Researcher: The target is a tetratricopeptide repeat-containing protein from Nitrosomonas aestuarii: MKQLRGEFPDGLLDQAIEALQQGETDQADSLFQQIENEGEGHIKRVAEAAFQRGKIAQDAIRYTDALEHYENAVRLQPYNTLHLNEAGLLHHTLANYKKAIAYFELVLATLEKFLGKDHPNTRTVQTNLDAAQTALSQSQRD

The starting minibinder is: SEEEEIYRKMAKLRDQIVDKIENYSDETLQKILNDPKKKEIREKHKDTDDILAFLEDLADFLKSQ

Co-folded model of the target and the binder:
């Protein structure tokens, strides 16, 4: 499944992203935590920091932590389709199929409206939604 | 700010939609996901940039089920 992308401003967020790209995951997590704790940053910056902490925790196979961070990002930017899609994918992995379906419906509705049905990102989210629906149906049989 | 208010309203509607979907029985959810009213709501809003109005209609539909 392919990830969706968002836009970021410069400064401390850029430093945190650079550390992550260099594989300095502990430093990156600390910088993202600093962004969240300052409380004076742009809502978009804080949401992106929470999202990146989710990715760091997920890569470390700390799925409960990752989900909490993704949910923080979703709460701060309910419009951000990349955040919703990644949170939905993790919910699916954790067998929270109804939550995954809900997030994928929100993403699909948004992307169909702004990108159209045939856009690759729209098709990807439709596939994610179909997979979650199928998984839910199969869980009923077991 | 105006942007903050829009985000707050969208977050509330998002939470309502998620809560409804999570609380349906599995059978009911499968029927609702295939309900033609969903497509009608998307068509009603296809020509606007106002995602808030779309989310309001979707939440109202789910609430009535």
């Amino acid at each position: 499944m392919k990830q969706l992308r968002g836009e970021f401003p410069d400064g401390l967020l850029d430093q945190a992203i650079e550390a992550l790209q260099q594989g300095e995951t502990d430093q990156a997590d600390s910088l993202f935590q600093q962004i969240e704790n300052e409380g004076e940053g742009h809502i978009k910056r804080v949401a992106e920091a929470a999202f990146q902490r989710g990715k760091i925790a997920q890569d470390a196979i700390r799925y409960t932590d990752a989900l909490e961070h993704y949910e923080n990002a979703v709460r701060l930017q309910p419009y951000n389709t990349l955040h919703l899609n990644e949170a939905g994918l993790l919910h699916h992995t954790l067998a929270n199929y109804k939550k995954a379906i809900a997030y994928f419906e929100l993403v699909l509705a948004t992307l169909e409206k702004f990108l159209g049905k045939d856009h690759p990102n729209t098709r990807t989210v439709q596939t994610n939604l179909d997979a979650a629906q199928t998984a839910l149906s199969q869980s009923q049989r077991d | 700010s105006e942007e903050e208010e829009i985000y707050r309203k969208m977050a509330k509607l998002r939470d309502q939609i998620v809560d409804k979907i999570e609380n349906y029985s599995d059978e009911t959810l499968q029927k609702i996901l295939n309900d033609p009213k969903k497509k009608e709501i998307r068509e009603k809003h296809k020509d606007t940039d106002d995602i808030l109005a779309f989310l309001e209609d979707l939440a109202d539909f789910l609430k009535s089920q």

Modeller: Every structure here, and every gain, loss or tie, is computed rather than measured.

Researcher: What comes of swapping the binder's arginine 14 to serine, valine 18 to leucine and aspartate 49 to asparagine?

Modeller: That candidate ranks worse, so the start remains the template, our best design so far. Arg14 originally hydrogen-bonds to the target's Val74 backbone, and Val18 rests against target Lys99, Ala102 and Tyr103. No reliable pose emerges to show which swap hurts.

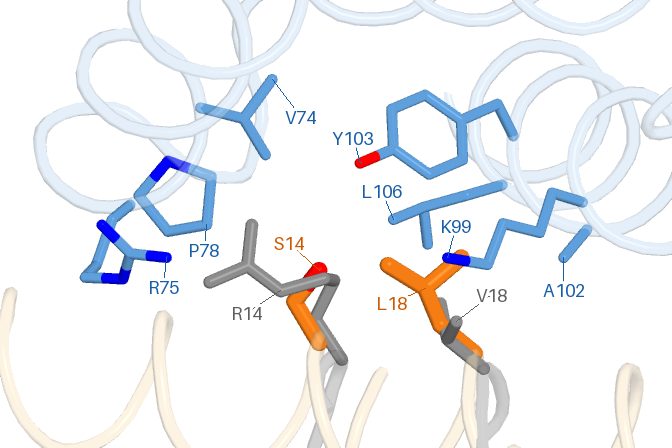
Valine 18 to leucine and arginine 14 to serine near target Val74 and Ala102, with old side chains gray, new ones orange and target residues blue. Only one of the repeated predictions is pictured each time, with dashes for its possible hydrogen bonds; only those that persist from model to model count as bonds in the text.

Researcher: And leucine 33 to serine with aspartate 49 to glutamate?

Modeller: It ranks worse. Leu33, on helix 2, lies against target Ile101, Glu105 and Gln133, whereas serine only grazes Gln133. Binder Arg42 also loses its salt bridge to target Glu105. Position 49 makes little contact either way, so lost leucine packing is the likelier cause.

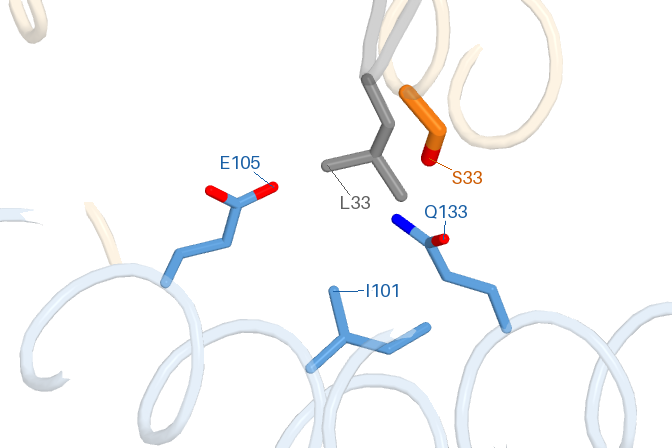
Leucine 33 to serine beside target Ile101, Glu105 and Gln133.

Researcher: What about arginine 14 to glutamate and glutamate 22 to alanine?

Modeller: The pair ranks far worse, with no dependable placement. Both helix 1 residues touch the target in the template, Arg14 at Val74, Pro78 and Leu106, and Glu22 at Lys99. A carboxylate may suit that first, nonpolar patch poorly.

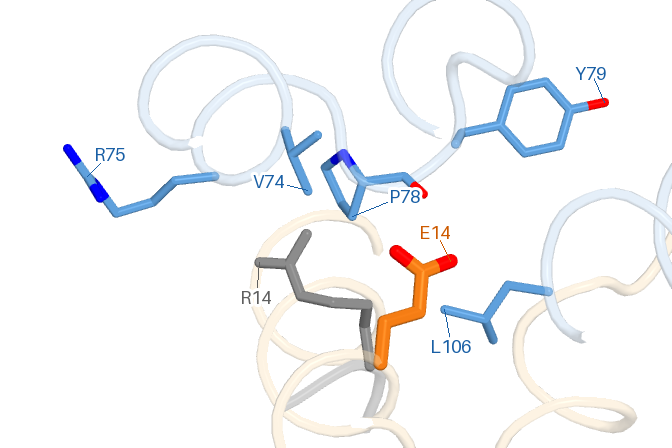
Arginine 14 to glutamate, overlaid on the template's pose near target Val74, Pro78 and Leu106.

Researcher: Glutamine 30 to leucine, plus lysine 38 to arginine?

Modeller: This ranks better and becomes the template. Position 30 trades hydrogen bonds to target Gln133 for packing against Leu136 and Ser137, while Arg38 keeps the salt bridge to target Glu105. The new nonpolar contact plausibly helps, though neither swap is tested alone.

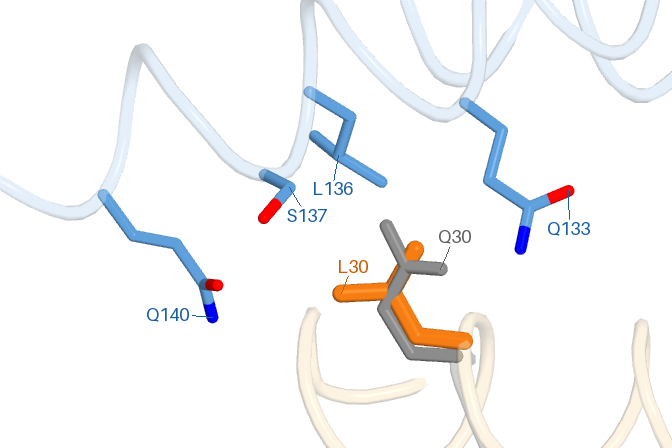
Glutamine 30 to leucine near target Gln133, Leu136 and Ser137.

Researcher: How about arginine 14 to alanine, glutamate 22 to aspartate and glutamate 27 to glutamine?

Modeller: Together they rank better and are kept. Ala14 gives up the hydrogen bond but still meets target Pro78 and Leu106, so arginine is dispensable. Asp22 gains a salt bridge to target Lys99, which may contribute, and position 27 stays peripheral.

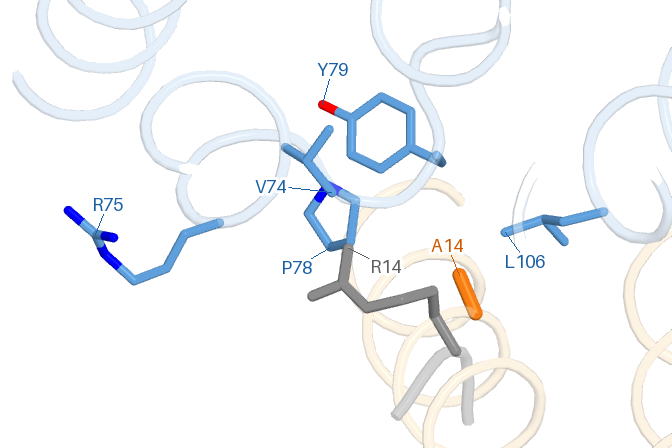
Arginine 14 to alanine beside target Pro78 and Leu106.

Researcher: Alanine 14 to valine with lysine 46 to methionine?

Modeller: The candidate ranks better and takes over as template. Val14 retains contact with target Leu106 but not Pro78. In the binder's loop, Lys46 only brushes target Lys113, whereas Met46 lies against Glu112. Added nonpolar surface may outweigh the loss of binder Asp22's salt bridge.

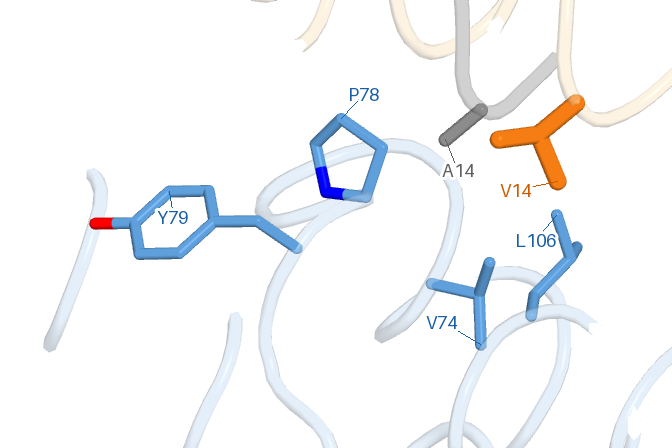
Alanine 14 to valine near target Pro78 and Leu106.

Researcher: Glutamate 3 to arginine and leucine 58 to isoleucine?

Modeller: These rank far worse, leaving the pose uncertain. Glu3 has no stable target contact and Leu58 hardly reaches target Leu106, so the contacts don't explain the drop.

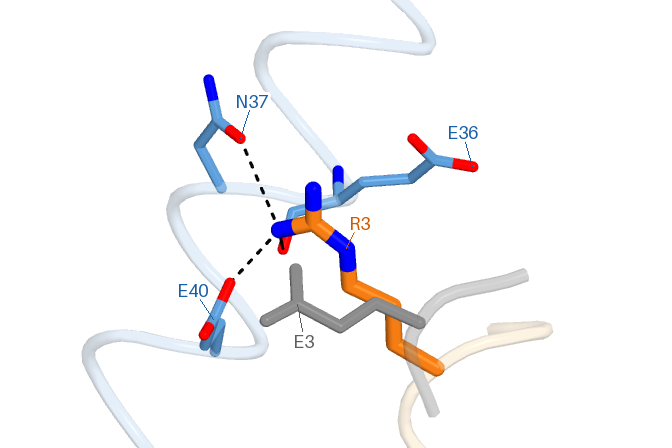
Glutamate 3 to arginine, with target Glu36, Asn37 and Glu40.

Researcher: What does tyrosine 7 to isoleucine do alone?

Modeller: It ranks far worse, and the binder cannot be placed reliably. Tyr7, on helix 1, both packs against and hydrogen-bonds to target Tyr79. Isoleucine has neither ring nor hydroxyl, suggesting that this pairing anchors the helix.

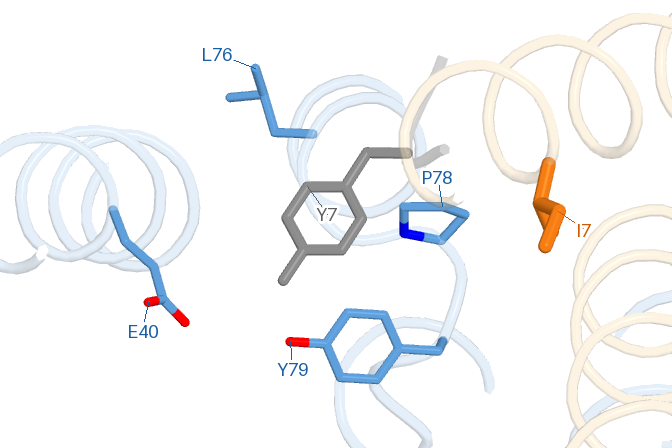
Tyrosine 7 to isoleucine, overlaid on the template's pose near target Pro78 and Tyr79.

Researcher: Leucine 29 to glutamine, histidine 45 to asparagine and isoleucine 51 to methionine?

Modeller: That combination ranks far worse, without a trustworthy pose. In the template, Leu29 meets target Lys98 and Leu136, His45's backbone bonds to target Lys113, and Ile51 touches target Phe114. Making position 29 polar could be costly, but the effects are entangled.

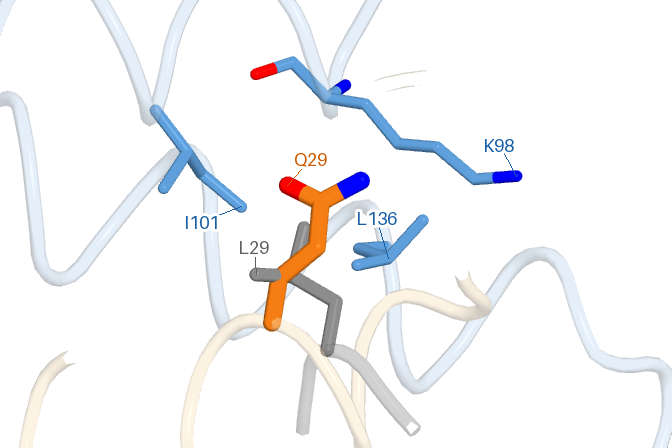
Leucine 29 to glutamine, overlaid on the template's pose near target Lys98, Ile101 and Leu136.

Researcher: And just isoleucine 51 to tyrosine?

Modeller: Tyrosine ranks better and is carried forward. This helix 4 position leaves target Phe114 to lie against Tyr79 and hydrogen-bond to the Pro78 backbone. A long ring tipped with a hydroxyl probably reaches partners that isoleucine cannot.

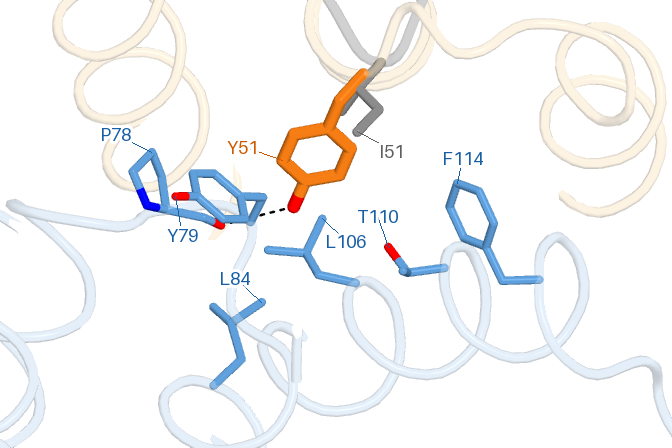
Isoleucine 51 to tyrosine among target Pro78, Tyr79 and Phe114.

Researcher: Glutamate 43 to asparagine with tyrosine 51 to valine?

Modeller: The result ranks far worse, and its pose is unresolved. Glu43 merely skims target Lys117, so the stronger suspect is losing Tyr51's ring and hydrogen bond, which valine cannot supply.

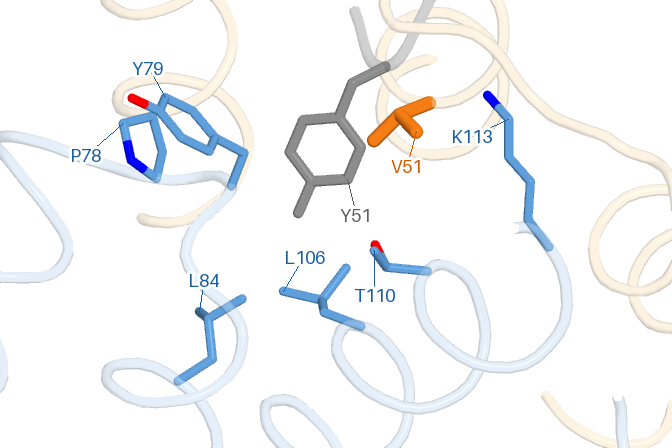
Tyrosine 51 to valine, overlaid on the template's pose near target Pro78 and Tyr79.

Researcher: Tyrosine 24 to tryptophan, aspartate 26 to methionine and tyrosine 51 to isoleucine?

Modeller: This set ranks far worse, with no clear docking. The template holds target Lys98 through Tyr24's backbone and Asp26's charge. Methionine removes that charge and isoleucine undoes the gain at 51, but no single swap can be blamed.

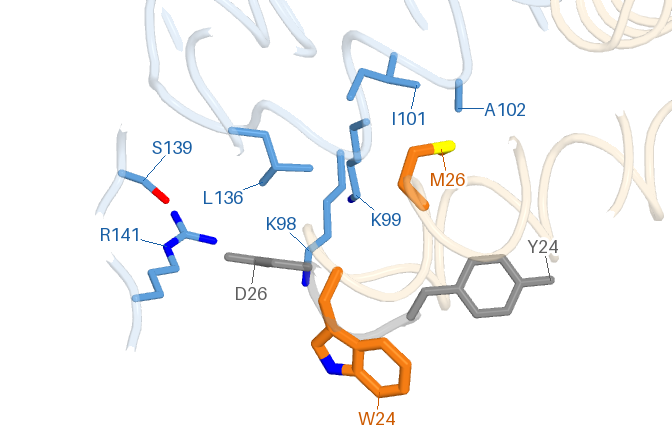
Aspartate 26 to methionine and tyrosine 24 to tryptophan, overlaid on the template's pose near target Lys98 and Leu136.

Researcher: Glutamate 4 to aspartate, tyrosine 24 to asparagine and arginine 38 to serine?

Modeller: They rank far worse and yield no credible pose. Glu4 scarcely contacts target Ile43, and Tyr24 bonds through its backbone. Arg38 both packs and pairs its charge with target Glu105, so little serine may leave a gap.

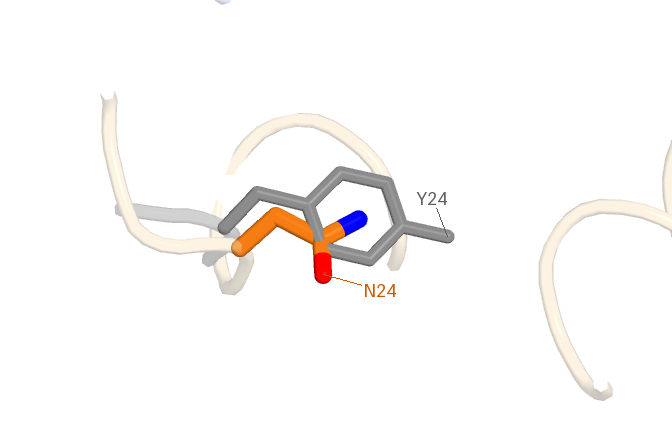
Tyrosine 24 to asparagine, with no target residue close enough to draw.

Researcher: What about arginine 38 to phenylalanine?

Modeller: It ranks better, giving a new template. The salt bridge goes, but this helix 3 position still lies against target Glu105, and binder Leu33 regains contact there. Packing apparently matters more than charge at 38.

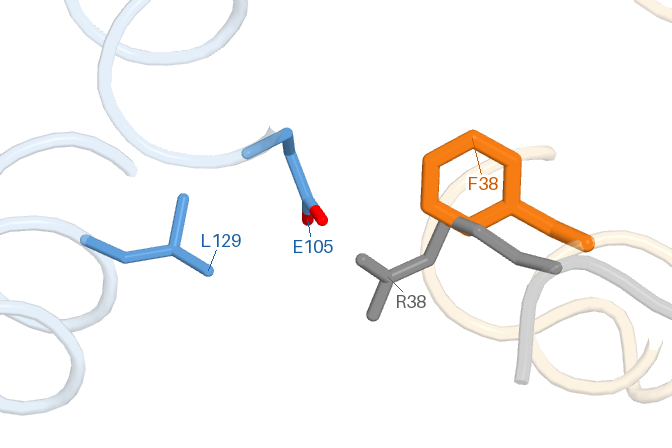
Arginine 38 to phenylalanine beside target Glu105 and Leu129.

Researcher: Isoleucine 21 to alanine and leucine 58 to phenylalanine?

Modeller: This one ranks worse. Phe58 gains contact with target Glu105 and Leu106, but Ala21 hardly reaches target Lys98 and Ala102, which isoleucine covers. The loss on helix 1 seems to outweigh the gain.

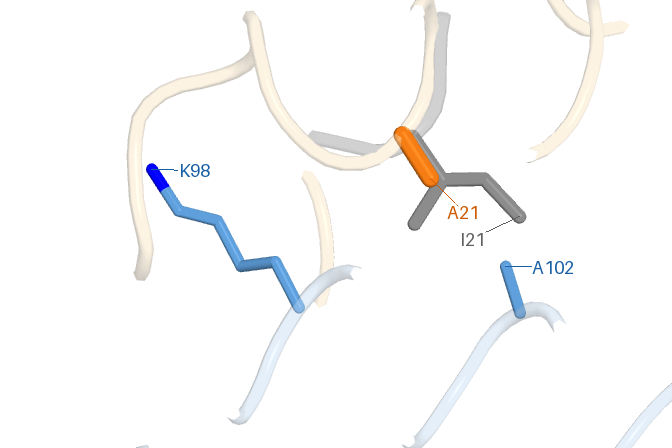
Isoleucine 21 to alanine beside target Lys98 and Ala102.

Researcher: Aspartate 26 to alanine by itself?

Modeller: The ranking is about level, and the template keeps aspartate. Alanine loses the salt bridge to target Lys98 but touches Leu136 and Gln140, so that bridge looks replaceable.

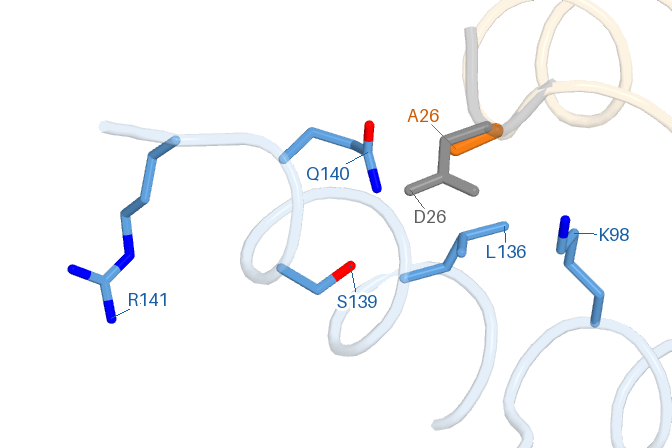
Aspartate 26 to alanine near target Lys98, Leu136 and Gln140.

Researcher: Leucine 30 to glycine, methionine 46 to glutamate and phenylalanine 54 to tryptophan?

Modeller: The trio ranks far worse, and the binder shifts. Gly30 loses target Leu136 and Ser137, Glu46 leaves target Glu112 and Lys113 to pair with Lys117, and Trp54 touches target Leu106 as well as Ala109. Glycine may also loosen helix 2.

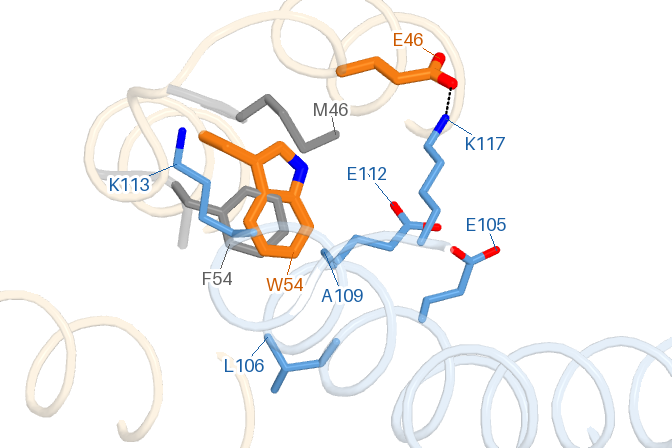
Phenylalanine 54 to tryptophan and methionine 46 to glutamate near target Leu106, Ala109 and Lys117.

Researcher: Lysine 39 to arginine?

Modeller: It ranks about the same and is not adopted. Neither side chain makes lasting contact with the target, consistent with a neutral swap.

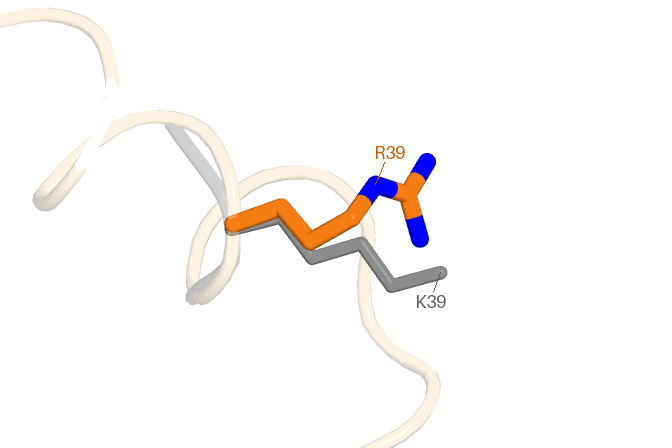
Lysine 39 to arginine, with no target residue near enough to show.

Researcher: Aspartate 15 to glutamate, arginine 42 to lysine and leucine 55 to phenylalanine?

Modeller: That candidate ranks far worse. Glu15 drops the salt bridge to target Arg75, and Lys42 pairs only with target Glu105, where arginine also reaches Glu112. Phe55 adds little contact, and binder Tyr51 loses its hydrogen bond. Preserving charge, it seems, need not preserve geometry.

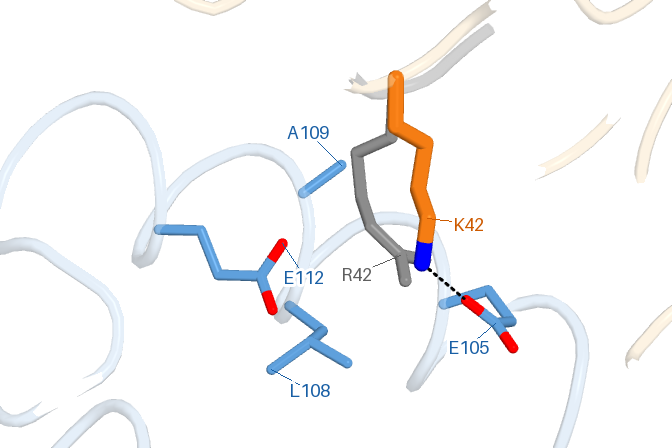
Arginine 42 to lysine near target Glu105 and Glu112.

Researcher: Which design is best overall?

Modeller: The template carrying Val14, Asp22, Gln27, Leu30, Phe38, Met46 and Tyr51, which ranks far better than the start: SEEEEIYRKMAKLVDQIVDKIDNYSDQTLLKILNDPKFKEIREKHMDTDDYLAFLEDLADFLKSQ

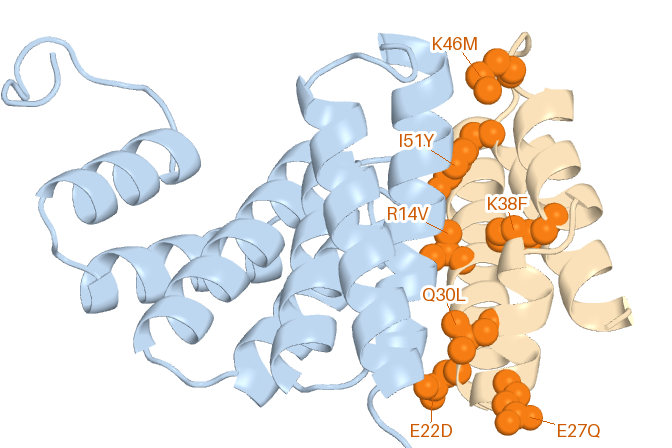
The final complex, with the target pale blue, the binder pale orange and side chains differing from the start as orange spheres.

Researcher: What does this target want from a binder?

Modeller: The predictions favor aromatic residues at three positions, each supported by a lone swap: Tyr7 and Tyr51 around target Pro78 and Tyr79, and Phe38 against target Glu105. Combined swaps suggest, less firmly, nonpolar side chains at binder positions 14, 21, 29, 30, 33 and 46, with Asp15 facing target Arg75 and Arg42 spanning target Glu105 and Glu112. Binder position 26 tolerates alanine, and 39 arginine. The predictions disfavor replacing either interface-anchoring tyrosine with an aliphatic residue, shrinking the packing residues at 21, 30 and 33, or placing glutamate at 14.